Student: The target is DOPA 4,5-dioxygenase from Dikarya, with this sequence: MSYRKYTHLDPLPTTFDTSSTLPEGTNPDGKSLANDQTRASQSPWYEKYDQPFLTNGSRSDNVFDFHIYYNLGSKTQVEHAKKLHERIRREFPELRLYKIWDRAVGPHPIAMFEVNVFTPVQVGALLGFLVAYRGPLSVLVHPNTSDALRDHTERATWMGTPIPLITEFLEADH

The starting design is a 66-residue minibinder: MSIEDYQDAPKRKKIVKKYLKRMYKEKGLEFDEEDFESKSKLMSLEDADDYSAFLDYYLSKYFAEN

Co-folded model of the target and the binder:
Amino acid sequence: MSYRKYTHLDPLPTTFDTSSTLPEGTNPDGKSLANDQTRASQSPWYEKYDQPFLTNGSRSDNVFDFHIYYNLGSKTQVEHAKKLHERIRREFPELRLYKIWDRAVGPHPIAMFEVNVFTPVQVGALLGFLVAYRGPLSVLVHPNTSDALRDHTERATWMGTPIPLITEFLEADH
Amino acid sequence: MSIEDYQDAPKRKKIVKKYLKRMYKEKGLEFDEEDFESKSKLMSLEDADDYSAFLDYYLSKYFAEN
Repeated sequence: MSYRKYTHLDPLPTTFDTSSTLPEGTNPDGKSLANDQTRASQSPWYEKYDQPFLTNGSRSDNVFDFHIYYNLGSKTQVEHAKKLHERIRREFPELRLYKIWDRAVGPHPIAMFEVNVFTPVQVGALLGFLVAYRGPLSVLVHPNTSDALRDHTERATWMGTPIPLITEFLEADH
Repeated sequence: MSIEDYQDAPKRKKIVKKYLKRMYKEKGLEFDEEDFESKSKLMSLEDADDYSAFLDYYLSKYFAEN
């Protein structure tokens, strides 16, 4: 398998402002490290994602996709998936949500539904909601970049038991 | 990403075979290619329900061997 082991790490940025020394002490709790509060306080990562997490060449305004999987043979999971799907539509009307698939589609080998998110705040909010309420359902969180195979493999995050994706559909030479 | 592009039955069979061989190898399971060829001839991989049942058969064995 050509993608089976990725030994390459994306390096941290090689340029970084180190003109100030990090504080050496802890906060008043005696455990967490004190940080420099005099710097410009806002990381651009709070506002929006940038390369490589923006896809190119499609309707790629969504920065992450969430896929919520369910076992079609489980009455309990089917009912939970339907309730969760409706609740997400009601709780987060600003997110792009697709119909519930009751079959395999693309690289997804079992039933699932997809939710698209567009901002760091939305990623955090939906993640927290799913931590609380996904129940027994596995969730894939993957970015959208120009490398779909990496997005669904080494850049993917799972809640619950990972589902073995048909990543062969994402290989460039097919 | 267009999901419809993956519904072509000849490409689907080739890709799914490669996928299942990979998954079984990772679990140390033997992949029975003769059984795969027989089942893929008996079921329509263009029919979404048959295709999903086909995948479920092989994935059930995969998850059972945890």

Where does it sit?

Tutor: Its helices lie mainly against target loops and a short helical stretch. All structures and binding effects here are computed, with none tested experimentally. Residues numbered above 66 are the target's; lower numbers are the binder's unless I say otherwise.

Student: Can I order K11R with E65A without worrying about losing binding?

Tutor: Yes, predicted binding improves, and both carry forward. Position 11 in helix 2 only grazes target H174 with either side chain, and loop position 65 has no lasting target contact, so the contacts don't explain the gain.

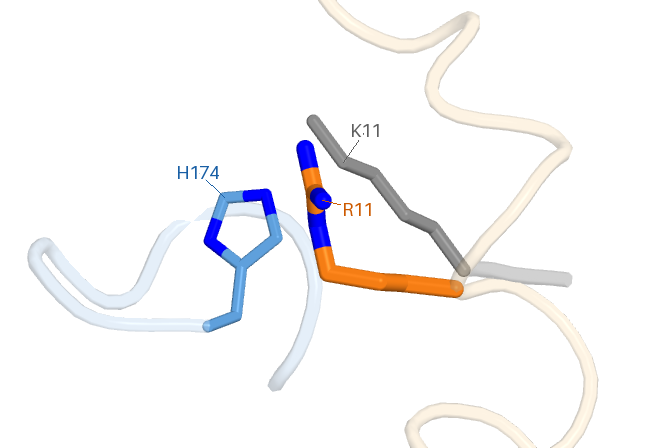
K11R near target H174, with the old side chain gray, the new one orange and the target blue. Each close-up shows one of several predicted models, with close polar atoms joined by dashes; the description keeps to bonds found in a majority of the models.

Student: Is A48D with D49Y deleterious to binding?

Tutor: No, it is predicted to be advantageous, and both join the best design so far. In helix 4, D48 adds a salt bridge to R103, where alanine only packs. Y49 packs against and hydrogen-bonds to D102 and R103, whereas aspartate just brushes R103. Both plausibly suit this charged loop, though their contributions can't be separated.

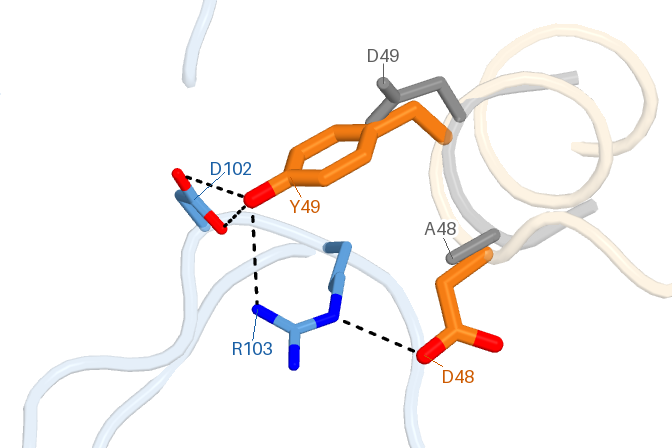
A48D and D49Y beside target D102 and R103.

Student: Is D48P with Y49D harmful or helpful to the complex?

Tutor: Harmful, by prediction. Proline still touches R103 but cannot form the salt bridge, and restoring aspartate at 49 gives up the tyrosine's packing and hydrogen bonds.

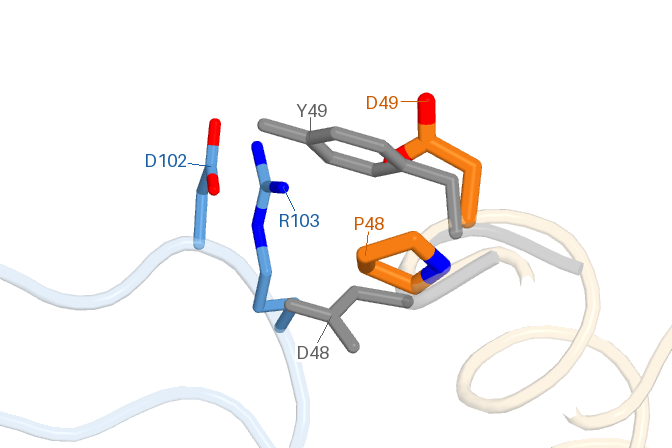
D48P and Y49D beside target D102 and R103.

Student: Can I order D48Y with Y49W and keep binding?

Tutor: No, binding is expected to drop. Y48 rests against R103 without a salt bridge, while W49 keeps only the packing against D102. Larger rings apparently don't replace the polar interactions.

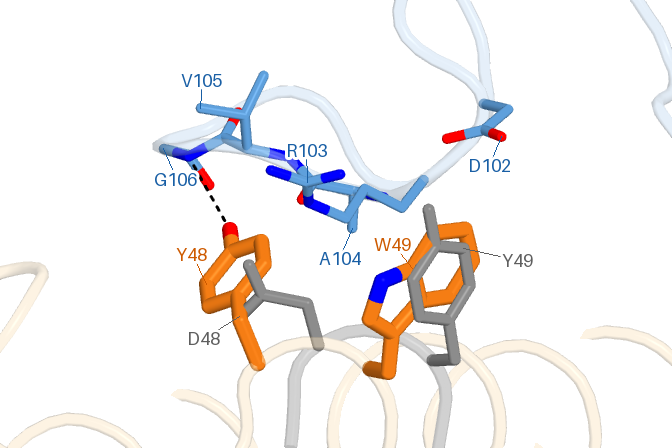
D48Y and Y49W along target residues D102 to G106.

Student: Is Y19R with E26F deleterious?

Tutor: Yes, severely so in the model. In helix 2, Y19 lies across P164, L165 and I166 and hydrogen-bonds to the P164 backbone. Arginine bonds to the L165 backbone and pairs with E168 instead, while binder R22 loses its hydrogen bonds to L165 and T167, perhaps through competition. F26 loses glutamate's faint contact with target Y3.

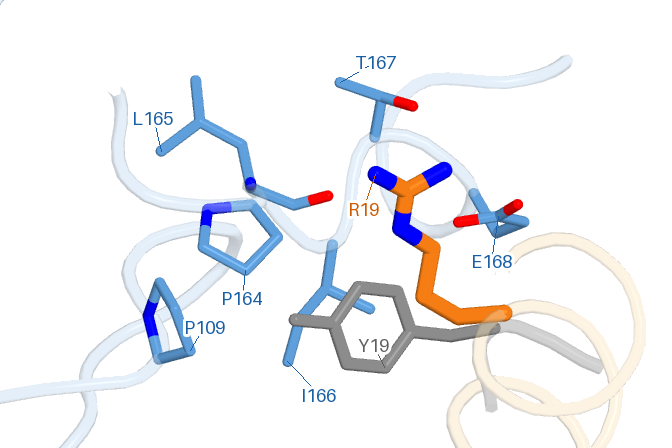
Y19R with target P109 and P164 to E168.

Student: Does Y19V with M23I harm or help?

Tutor: It harms predicted binding. Valine touches I166 and E168 but gives up P164 and L165, including the backbone hydrogen bond. I23 meets P164 as methionine does, so the missing tyrosine seems the likelier cause.

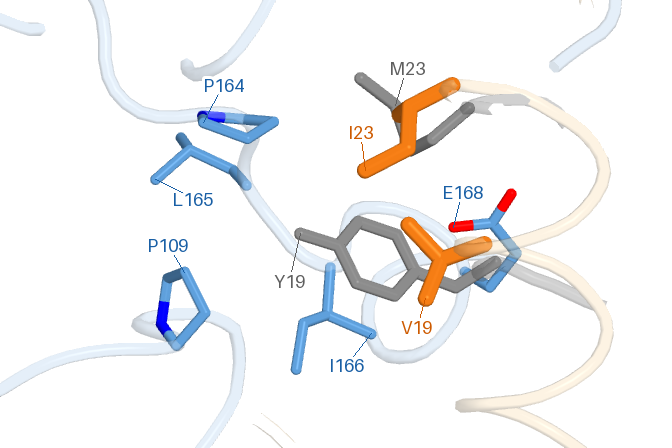
Y19V and M23I near target P164, L165, I166 and E168.

Student: Can I safely order L55E with L59Q?

Tutor: No, predicted binding falls sharply. Both helix 4 leucines cover P109, and L55 also meets I166. This candidate can't be placed reliably, so its contacts are unknown, but polar side chains probably suit that hydrophobic patch poorly.

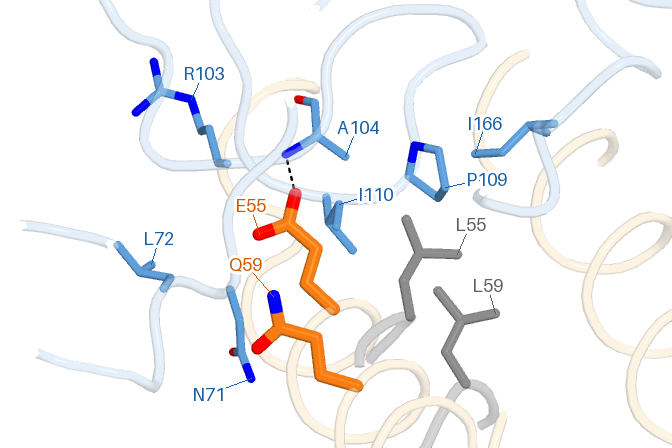
L55E and L59Q with target residues including P109, I110 and I166.

Student: Is V16L with F63W deleterious?

Tutor: No, it is modeled as neutral, and neither is kept. W63 retains phenylalanine's contact with P164 and adds I110. L16 newly grazes I166, while L55 loses that contact, so the changes may cancel.

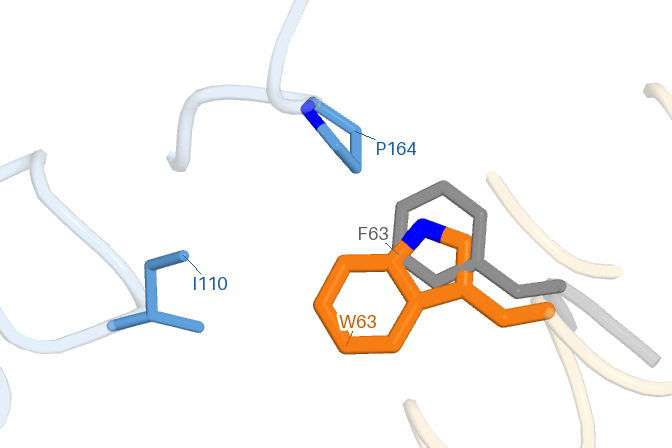
F63W beside target I110 and P164.

Student: Is D48N with F63V harmful or helpful?

Tutor: Very harmful, the prediction says. Uncharged N48 loses R103, and the smaller V63 loses P164. The binder shifts, bringing Y51 onto V105, G106 and F169 and taking Y49 off D102. Releasing two separate holds may let helix 4 slide.

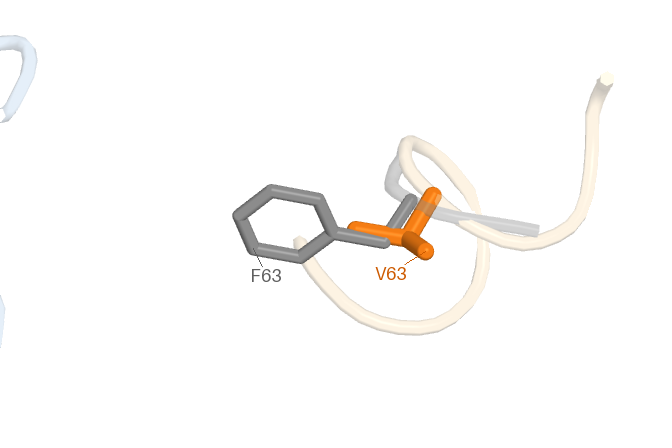
F63V, with the old binder laid onto the new pose and no target residue near enough to draw.

Student: Can I order Y6F with L59F without losing binding?

Tutor: No, expect binding to drop. In helix 1, F6 keeps tyrosine's contacts with G106 and F169, while F59 adds I110 and P164 to leucine's contact with P109. These contacts don't explain the decline.

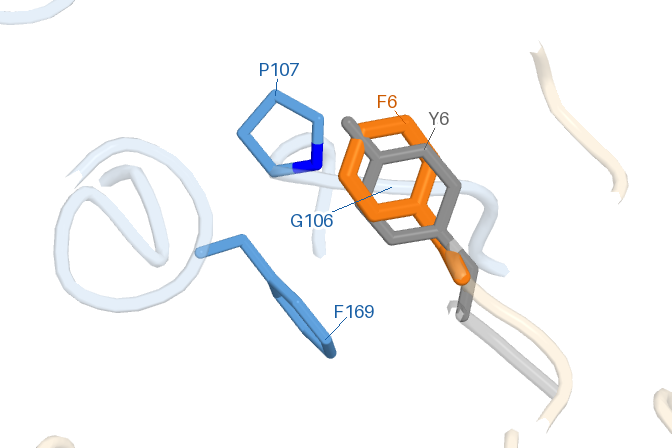
Y6F beside target G106, P107 and F169.

Student: Is I3Y with I15V deleterious?

Tutor: No, it is computed to be advantageous, and this candidate becomes the best design so far. I3 has no stable target contact by this stage, whereas binder Y3 reaches W101, V105, G106 and H108, hydrogen-bonding to H108. V15 keeps isoleucine's contacts with E168 and F169, and R11 gains a hydrogen bond to the F169 backbone. The tyrosine's ring and hydroxyl offer a plausible explanation, but neither substitution is tested alone.

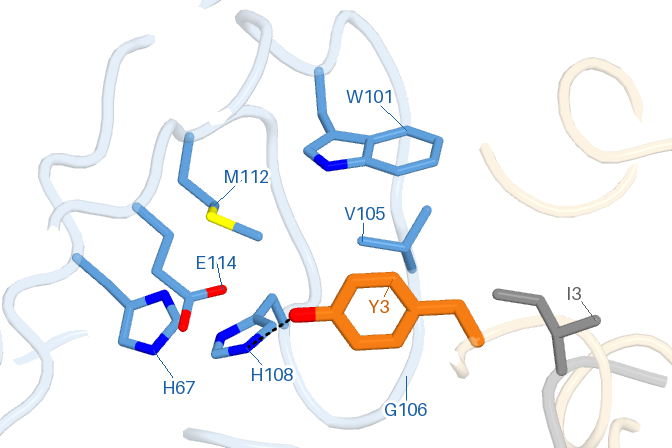
I3Y among target residues including W101, V105, G106 and H108.

Student: Is K14R with V16L harmful or helpful?

Tutor: Neither; the prediction is roughly neutral, so both are left behind. These helix 2 positions go from no lasting contact to merely brushing H174 and I166, respectively, which suggests they are peripheral.

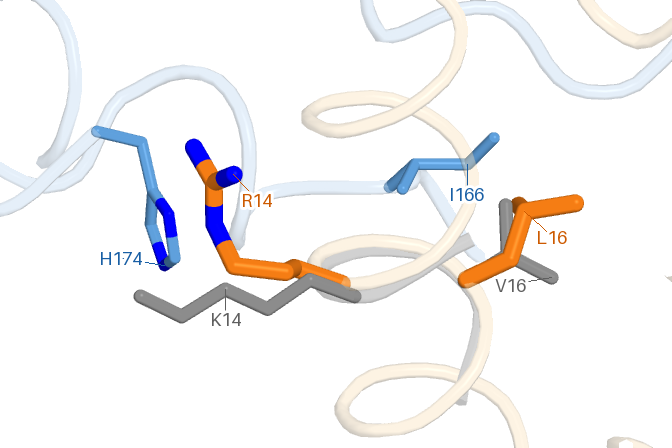
K14R and V16L near target H174 and I166.

Student: Can I order Y24L with D48G without worry?

Tutor: No, modeled binding drops steeply. Glycine has no side chain to pair with R103, and Y49 loses D102. Position 24 stays clear of the target either way, though either substitution could also unsettle the binder's helices.

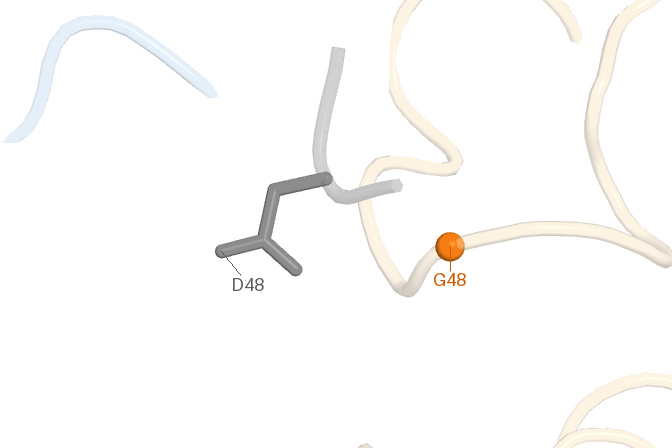
D48G, with the old binder laid onto the new pose and no target residue near enough to draw.

Student: Is M1P with K41D deleterious?

Tutor: No, it is predicted to be neutral, and neither carries forward. Proline settles against Y98, which methionine only skims, with no evident benefit. Position 41 in helix 3 makes no consistent target contact with either charge.

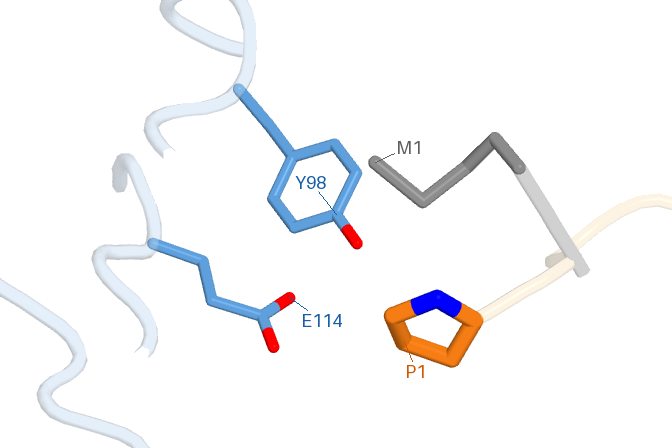
M1P near target Y98 and E114, with the old binder laid onto the new pose.

Student: Does K14A with L55F harm or help?

Tutor: It greatly harms predicted binding. F55 adds A104 and I166 to leucine's contact with P109, but Y49 loses D102 and binder Y3 loses its hydrogen bond to H108. Position 14 remains off the interface, so the bulkier ring may be disturbing the fit.

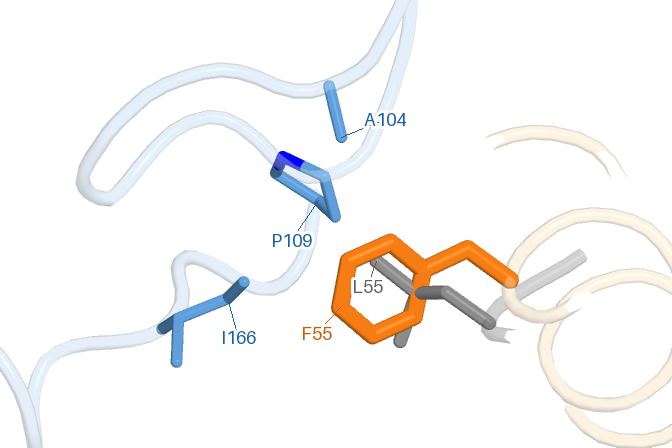
L55F beside target A104, P109 and I166.

Student: Can I order Y3S with Y19H and keep binding?

Tutor: No, a large loss is predicted. Serine hydrogen-bonds to E114 but surrenders the tyrosine's contacts with W101, V105, G106 and H108. H19 hydrogen-bonds to E168 but loses P164 and L165. The new polar contacts apparently can't replace what the tyrosines provide.

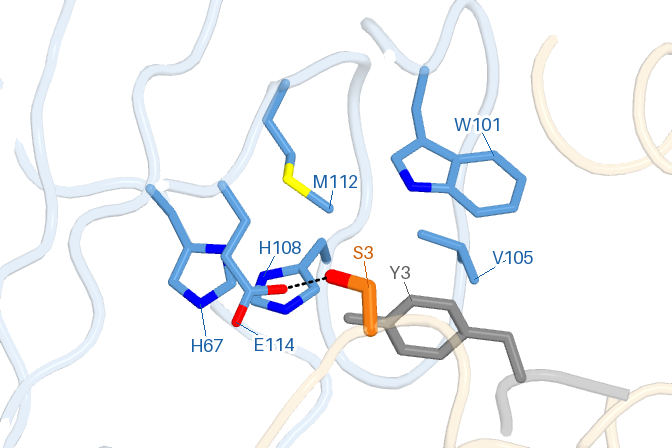
Y3S near target W101, V105, H108 and E114, with the old binder laid onto the new pose.

Student: Which design is best overall?

Tutor: The one carrying I3Y, K11R, I15V, A48D, D49Y and E65A. It is predicted to bind far better than the start, with a confidently modeled interface: MSYEDYQDAPRRKKVVKKYLKRMYKEKGLEFDEEDFESKSKLMSLEDDYDYSAFLDYYLSKYFAAN

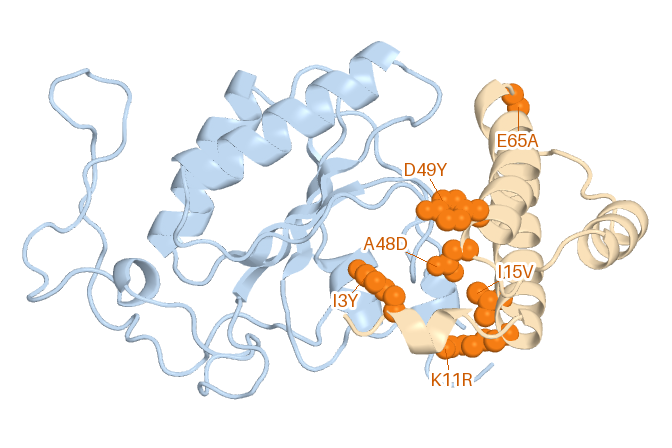
The final complex, with the target pale blue, the binder pale orange and side chains that differ from the start as orange spheres.

Student: What does this target want from a binder?

Tutor: The predictions favor tyrosines that both pack and hydrogen-bond: binder Y3 by W101 and H108, Y19 along P164 to I166, and Y49 at D102 and R103. They also favor complementary charges, with D48 facing R103, and the best design retains K18 facing E171 and R22 facing E168.

Hydrophobic packing fills in the interface: Y6 and V15 on F169, M23 and F63 on P164, and L55 on P109. R11 and S52 add hydrogen bonds to the target's backbone.

The predictions argue against removing the negative charge at 48, replacing those three tyrosines, or exchanging the leucines at 55 and 59 for polar or aromatic residues. Extra contacts alone don't ensure a gain. Because every candidate pairs two substitutions, each preference at a single position remains an inference.